The target is an archaeal MPN domain-containing protein.

Target sequence: MPRPKILKETRREAEERAPPSMEDIKPHDWLSDESADLYLRTAAFSAPFDLYLSWIAKEKIMDHALKEAPKRLEVMGFLLGEVFTWKGKQYALVRDVVTTHLKSSSAKVRFDPDAFPRLFSKLDDSGFDYILVGWYHSHPGHTCFLSRTDLETQRTMFSQEYHCAVVIDPLNRDIKAFKLEGDGYCEVPFAVLGQDAQRVRKTRKLKAKLAV

Starting minibinder sequence: NRLERRIKELSYFLGQLSKAYDRTAEELKELLESDPDRDEEKIKELIADLINIGANYEAIYKEYVRVVEKLKKQ

In silico complex, binder last:
């Protein structure tokens, strides 16, 4: 088996773009009172949310977590989308996901290597410049937090400023987004794109591509 | 350029996987040198982690090479 090569780390450069308007977003139906308050405070100051879930990505994440919830099986996947900057803050729009199987050791999350060809196929088939913007996983019945293993995975693989972790508890009907902060992590606000807003965005991008 | 942006993203993950491999290999080396009889299950887990990191690296590296070659043909 070949040894990994050492490659120079590079930072993602983000295009300046205004975030989705408040009329095109809403909170996730599963936000707890505390997370809903975070949403409302963010909305009141017109600050960009850290993360915007497309309707399609939200549905795929929920379907995946709910399907395995009766067995109390943890699920995971990769978040695909775009990163932008607005008034000095980076934010991510999640356009799609790649589902995969969660496997972990006592100290590390193990990714399924077969998920990467599926990821690359999705990126090739899209008409958009998507990248990996984070990951999601479920904690059926255990609340939404980053375990020691989850935090190490975030530090190791998802340490860019725009990388988010989405945690879903399908048995308690809770969902939160997190980012690294200091030596730990914090909850960050996220929003869901309305179904119509997602269609309009795809239509605009397709028209721009065809006009070239 | 979309291909150049893809290469930068793949390079980031390859770099992160390389760092994770090195840290895990050093952890295994230290465990083997200090008390190899103490925790055979942890040794087995570290070896499995290295195999997984290596497989993930290889999958991403194959894509990196493919994209670099595609850029050269533009």
């Amino acid at each position: 088996m070949p040894r990994p090569k050492i490659l120079k780390e590079t930072r993602r450069e983000a295009e300046e773009r205004a975030p989705p308007s408040m009329e095109d977003i809403k909170p996730h139906d599963w936000l707890s009172d505390e997370s809903a308050d975070l949403y409302l405070r963010t909305a009141a100051f017109s600050a960009p949310f850290d993360l915007y879930l497309s309707w399609i990505a939200k549905e795929k994440i929920m379907d995946h977590a709910l399907k395995e919830a009766p067995k109390r099986l943890e699920v995971m996947g990769f978040l695909l989308g775009e990163v932008f900057t607005w008034k000095g803050k980076q934010y991510a729009l999640v356009r799609d996901v790649v589902t995969t199987h969660l496997k972990s050791s006592s100290a590390k999350v193990r990714f399924d290597p077969d998920a990467f060809p599926r990821l690359f196929s999705k990126l090739d088939d899209s008409g958009f410049d998507y990248i990996l913007v984070g990951w999601y996983h479920s904690h059926p019945g255990h609340t939404c937090f980053l375990s020691r293993t989850d935090l190490e995975t975030q530090r190791t693989m998802f340490s860019q400023e725009y990388h988010c972790a989405v945690v879903i508890d399908p048995l308690n009907r809770d969902i939160k987004a997190f980012k690294l902060e200091g030596d730990g992590y914090c909850e960050v606000p996220f929003a869901v794109l309305g179904q119509d807003a997602q269609r309009v965005r795809k239509t605009r991008k397709l028209k721009a591509k065809l006009a070239v | 350029n979309r291909l150049e942006r893809r290469i930068k993203e793949l390079s980031y993950f390859l770099g992160q996987l390389s760092k994770a491999y090195d840290r895990t290999a050093e952890e295994l080396k230290e465990l083997l040198e200090s008390d190899p009889d103490r925790d055979e299950e942890k040794i087995k887990e570290l070896i499995a982690d290295l195999i997984n990191i290596g497989a993930n690296y290889e999958a991403i590296y194959k894509e990196y090479v493919r994209v670099v070659e595609k850029l050269k043909k533009q």

All structures and binding effects described here were predicted by computation, and none was measured experimentally.

Round 1 combined Y12I, D49S and Y61F, and was predicted to bind far worse than the starting design, which remained the reference. In the binder's first helix, Tyr12 had hydrogen-bonded to the target's Met157 and Ser159 and rested against Gln160 and His163; isoleucine only grazed Gln160. In the second helix, Ser49 traded a salt bridge with target Arg110 for a backbone hydrogen bond at Lys108, while Phe61 lost the tyrosine's hold on target Lys5. The pose shifted. Removing the tyrosine hydroxyls may have been costly, but no mutation was isolated.

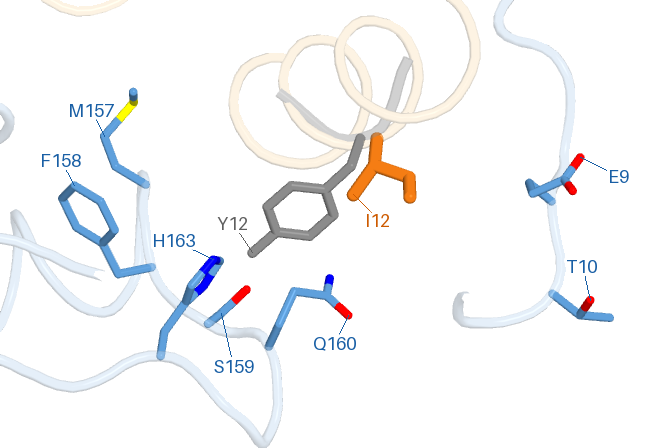
Y12I near target Met157, Ser159, Gln160 and His163, with the old side chain in gray, the new one in orange and target residues in blue. The close-ups each come from a single predicted structure, whose polar contacts are dashed; a bond that most other predictions lack is treated as absent in the text.

Round 2 tested K19N, which left predicted affinity about the same, and it was not kept. The binder's first-helix lysine had formed a salt bridge with target Glu9, whereas asparagine merely brushed target Ile6. That charge pair appeared dispensable.

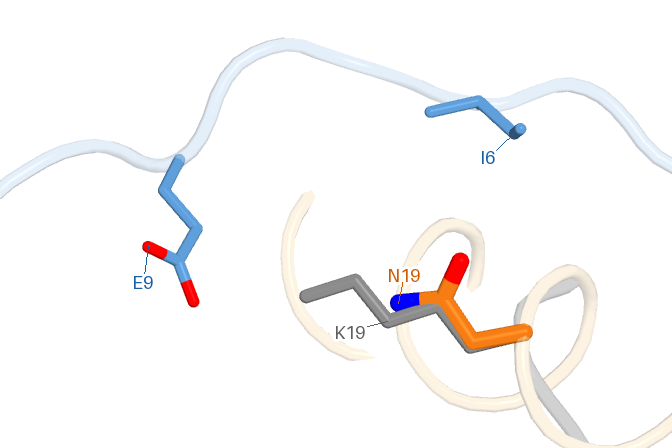
K19N with target Ile6 and Glu9.

K72E, in round 3, performed on a par with the reference in silico and was set aside. Near the end of the binder's second helix, neither lysine nor glutamate had any lasting contact with the target, consistent with the charge reversal mattering little.

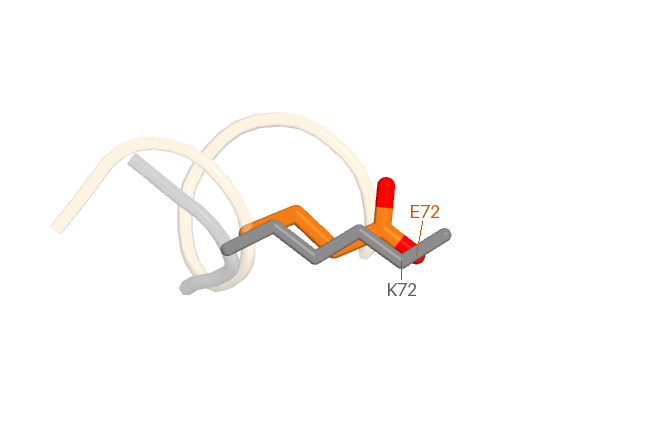
K72E, with no target residue close enough to be drawn.

In round 4, Q16I was predicted to impair binding and was dropped. Isoleucine gave up the glutamine's hydrogen bond to the backbone of target Thr156 and leaned on Met157 instead. One helical turn away, binder Tyr12 lost its backbone hydrogen bonds to target Met157 and Ser159, though it gained a bond to Gln160. The branched side chain may have disturbed how that tyrosine was seated.

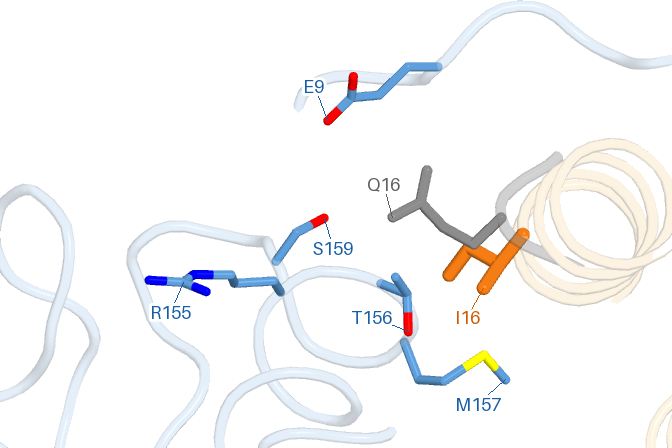
Q16I beside target Arg155, Thr156, Met157 and Ser159.

Round 5 introduced R23Q, with no appreciable change in predicted binding, so the reference stood. The arginine, on the binder's first helix, had hydrogen-bonded to target Thr156, and the shorter glutamine found no regular partner. This bond evidently added little.

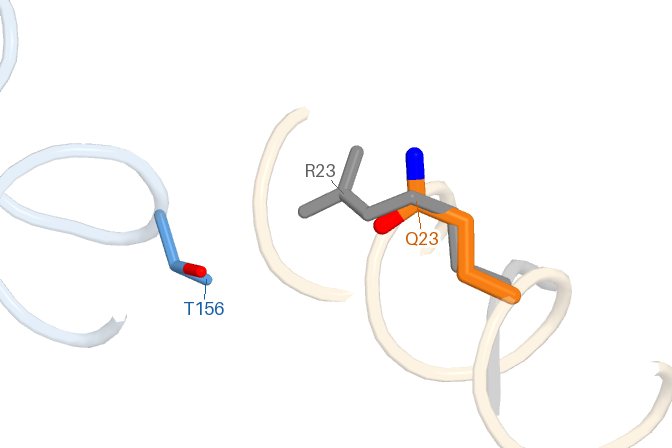
R23Q with target Thr156.

S11N, Q16N and A48E together underperformed in silico in round 6 and were discarded. On the binder, Asn11 made fuller contact with target Leu7, Asn16 kept the backbone hydrogen bond to target Thr156, and Glu48 lost the alanine's faint touch on target Arg110. Binder Tyr12 exchanged its bond to the target backbone at Met157 for one at Gln160. These modest changes did not clearly explain the decline.

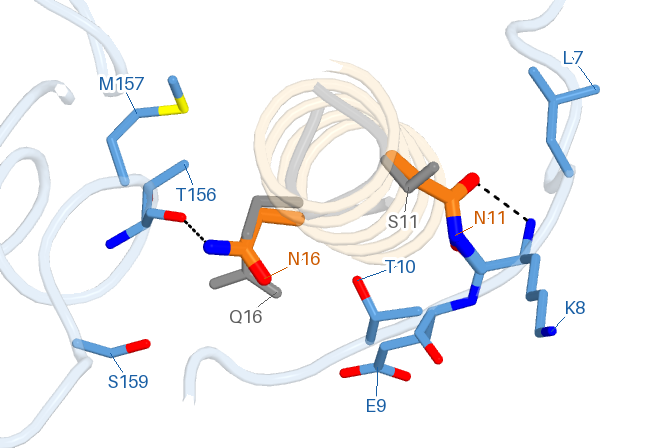
Q16N and S11N near target Leu7, Thr156, Met157 and Ser159.

Predicted affinity was lower in round 7, with R5E, D22E and A48V, and none was retained. Arg5, early in the binder's first helix, had formed a salt bridge with target Asp129; glutamate made no stable contact and would be expected to repel that carboxylate. Binder Glu22 and Val48 lost what had been only glancing contacts with target Ile6 and Arg110, respectively. The pose moved as well. The charge reversal was a plausible cause, although it was not tested alone.

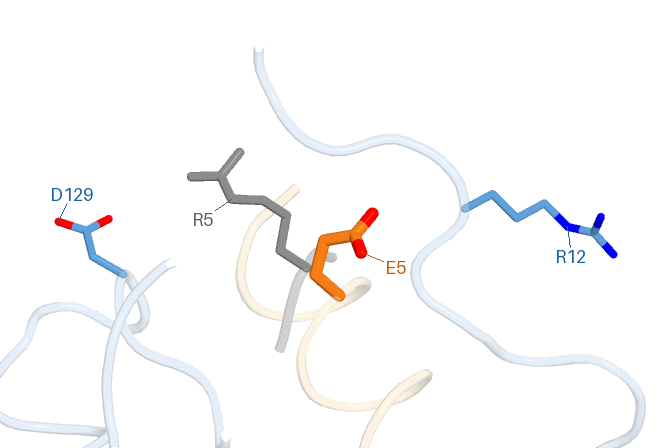
R5E with target Arg12 and Asp129.

Round 8 made the mutation Y21F, which was predicted to bind about as well as the reference and was not adopted. The binder's ring moved from target Pro4 to Met1, staying against the target's N-terminal loop. The hydroxyl seemed unnecessary for this nonpolar contact.

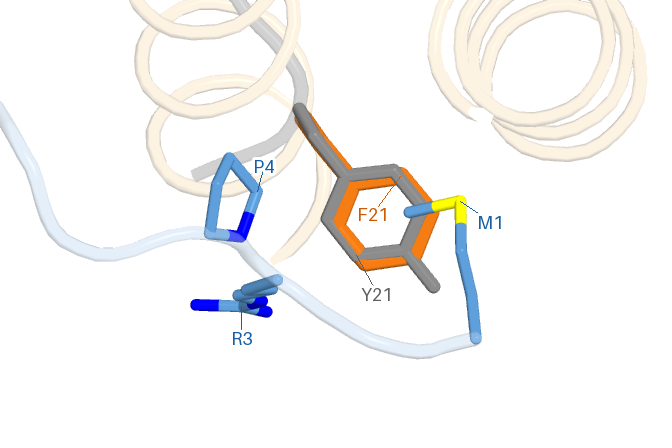
Y21F near target Met1, Arg3 and Pro4.

K8Q, E45F and D49I, in round 9, were predicted to destabilize the complex severely and were rejected. Binder position 8 lost a backbone hydrogen bond to target Thr10. In the second helix, the links from Glu45 and Asp49 to target Arg110 disappeared: Phe45 lay against the target's Lys108 and Arg148, and Ile49 against its Glu152. Binder Tyr12 also lost its backbone bonds to target Met157 and Ser159. Hydrophobic side chains may have been poorly suited to such charged surroundings, but the individual contributions were unresolved.

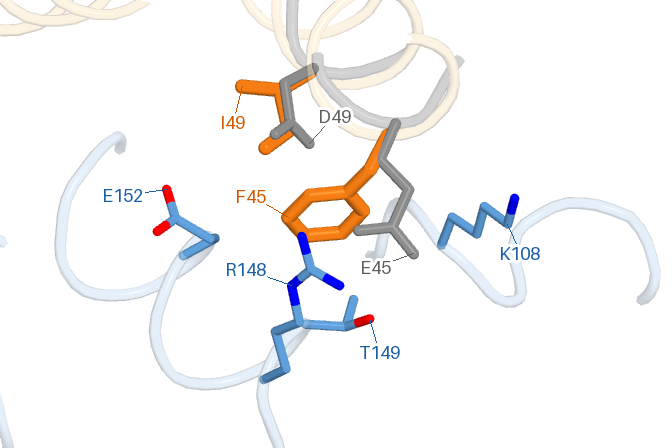
E45F and D49I near target Lys108, Arg148 and Glu152, with the old binder laid onto the new pose.

In round 10, E27A neither improved nor impaired predicted binding, and the reference was unchanged. The binder's first-helix glutamate had only skimmed target Lys108, so shortening it to alanine removed little.

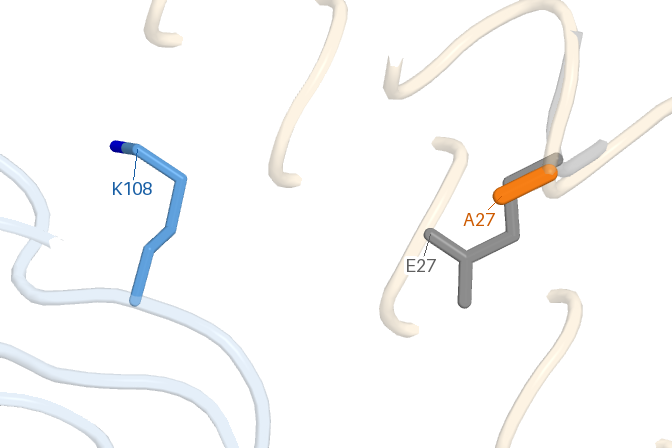
E27A with target Lys108.

Round 11 tried R6N, which roughly matched the reference in silico and was not carried forward. The binder's arginine had rested on target Leu123 and formed a salt bridge with Asp124. Asparagine hydrogen-bonded to the same aspartate and touched Phe120, suggesting that a neutral polar group could serve against this target helix.

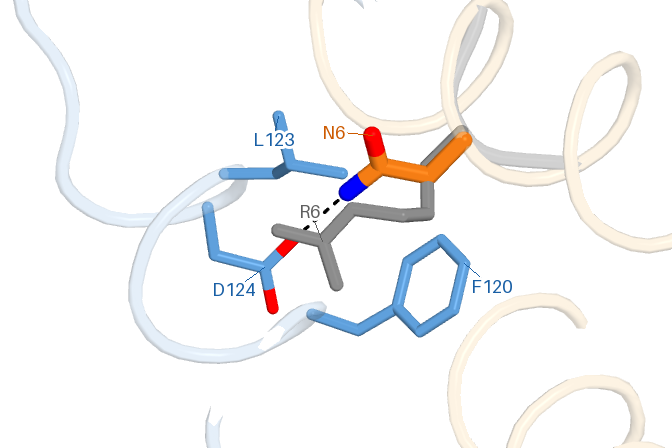
R6N beside target Phe120, Leu123 and Asp124, with the old binder laid onto the new pose.

The round 12 combination of F13V, Y57W and I60L was predicted to bind worse and was abandoned. Binder Phe13 had spanned target Leu132 and Met157, but valine reached only Met157. Trp57 lay along the target's Met1, Pro2 and Arg3, giving up the tyrosine's contact with Pro4 and its backbone hydrogen bond to Lys5. Binder Leu60 kept target Phe116 and added Phe120. Binder Tyr12 again lost its backbone bonds to target Met157 and Ser159. Poorer hydrophobic filling at position 13 was one possible cause among several.

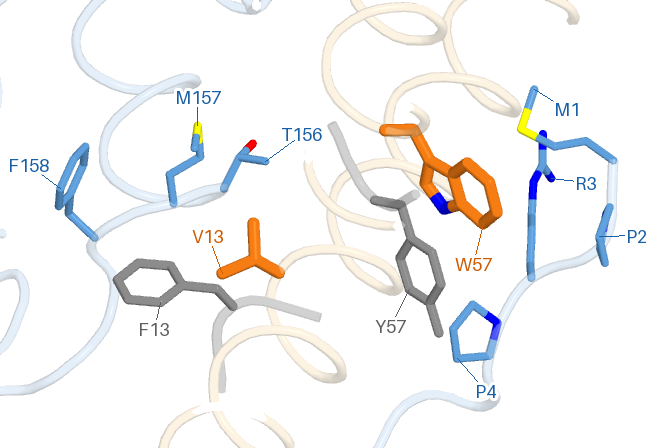
Y57W and F13V near target Met1, Pro2, Arg3, Pro4 and Met157.

In round 13, N56I was predicted to improve binding, and this design became the reference. Asn56, in the binder's second helix, had touched only target Phe116, whereas isoleucine nestled among Val109, Pro113 and Phe116. Replacing a polar amide with a hydrocarbon side chain probably suited this nonpolar patch. Elsewhere, binder Phe13 gained target Phe158, and binder Tyr12 moved a backbone bond from target Met157 to Gln160. The gain came despite binder Glu45 and Asp49 losing their links to target Arg110, so those were apparently not essential.

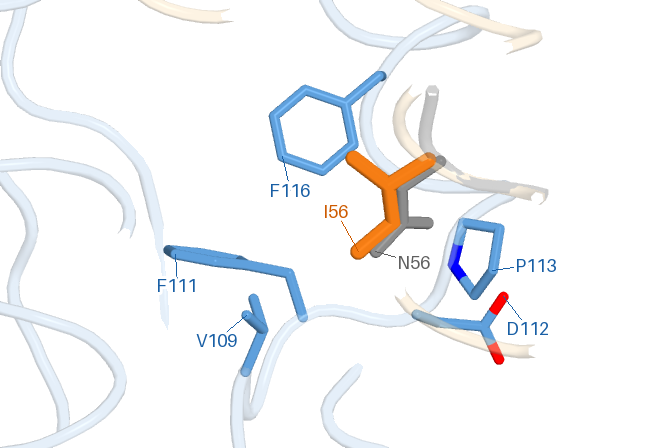
N56I among target Val109, Phe111, Pro113 and Phe116.

Round 14 added Q16G, E40L and A59V, which left predicted affinity essentially level with the new reference and were not kept. Glycine gave up the glutamine's hydrogen bonds to target Arg155, Thr156 and Ser159, while binder Leu17 and Ala20 settled against target Thr156, and binder Tyr12 against target Met157. Binder position 40 stayed clear of the interface. Val59 made firmer contact with target Pro117, but neighboring Ile60 lost target Phe120. Gains and losses may have cancelled.

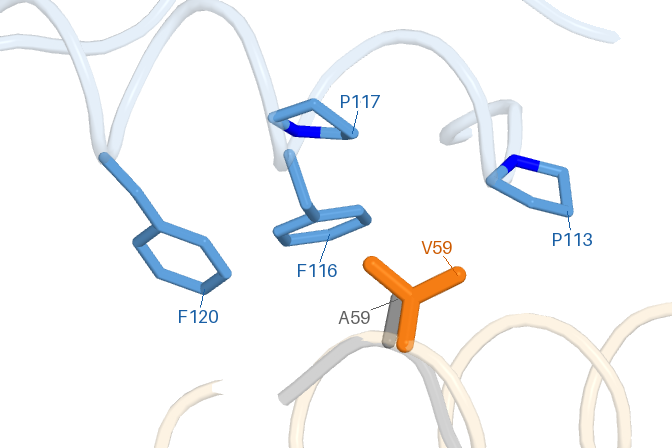
A59V near target Pro113, Phe116, Pro117 and Phe120.

Y12L, in round 15, underperformed the reference in silico and was discarded. Binder Tyr12 had hydrogen-bonded to target Ser159 and Gln160 while lying against Gln160 and His163. Leucine left that loop for the target's Thr10 and Arg12, and new bonds from binder Gln16 to target Met157 and Gln160 did not make up the loss. This single mutation suggested that the site needed tyrosine's reach and hydroxyl, in keeping with the result for the design carrying Y12I.

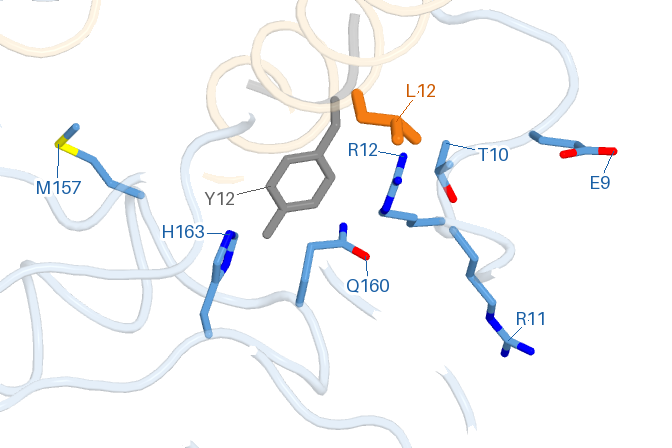
Y12L near target Thr10, Arg12, Met157, Gln160 and His163.

Round 16 brought together Q16G, D49S and K72E, was predicted to stabilize the complex, and supplied the new reference. Binder Asp49 had by then only rested against target Lys108; serine kept that contact and hydrogen-bonded to the backbone of Ala107 and Lys108. Gly16 again shed the glutamine's hydrogen bonds as binder Leu17 and Ala20 met target Thr156 and binder Tyr12 met target Met157, perhaps because the helix could approach more closely. Glu72 remained out of contact. No mutation could be credited alone, but the result suggested that D49S had not been the main liability in round 1.

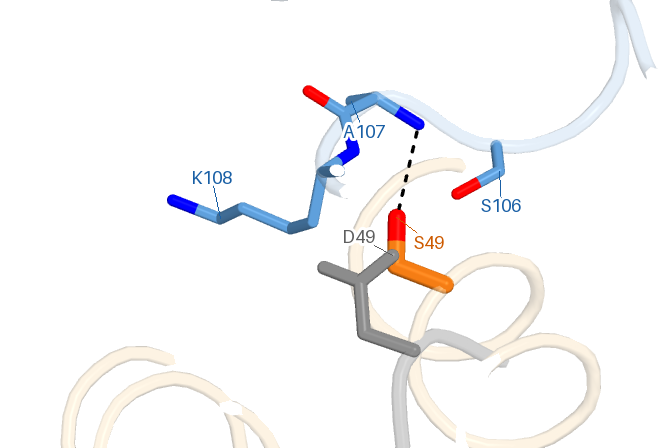
D49S beside target Ser106, Ala107 and Lys108.

The best design overall came from round 16 and carried Q16G, D49S, N56I and K72E. It was predicted to bind far better than the starting design, with a confidently modelled interface.

Final sequence: NRLERRIKELSYFLGGLSKAYDRTAEELKELLESDPDRDEEKIKELIASLINIGAIYEAIYKEYVRVVEKLEKQ

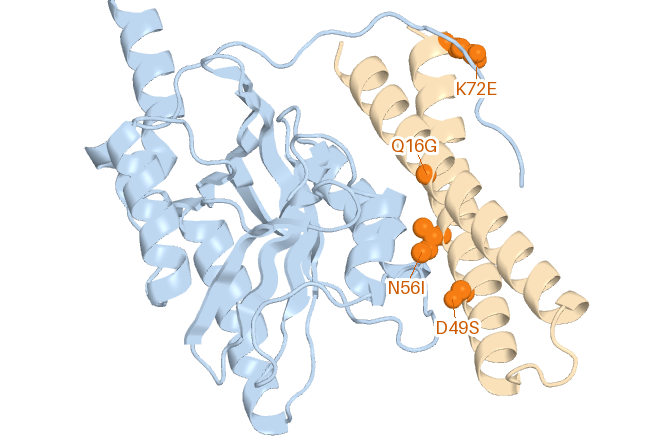
The final complex, with the target in pale blue, the binder in pale orange and side chains that differ from the start as orange spheres.

The predictions favored two anchors above all, each supported by a single mutation: tyrosine at binder position 12, hydrogen-bonding to the target's Ser159 and Gln160, and a hydrophobic residue such as isoleucine at 56, covering the target's Val109, Phe111, Pro113 and Phe116. Around them, the best design placed Phe13 against target Leu132 and Met157, Leu10 and Ile60 against target Phe120, and Tyr57 and Tyr61 along the target's N-terminus, although these were not tested individually.

On evidence from combined mutations, the predictions also favored a small hydrogen-bonding residue at binder position 49 for the target backbone at Ala107 and Lys108, glycine at 16 beside target Thr156, and a positive charge at 5 facing target Asp129. Binder positions 6, 19, 21, 23, 27 and 72 tolerated the substitutions tried. The modelled results argued against aliphatic replacements for Tyr12 and isoleucine at 16 and, less conclusively, against an acidic residue at 5, a smaller one at 13, and bulky hydrophobic side chains at 45 and 49.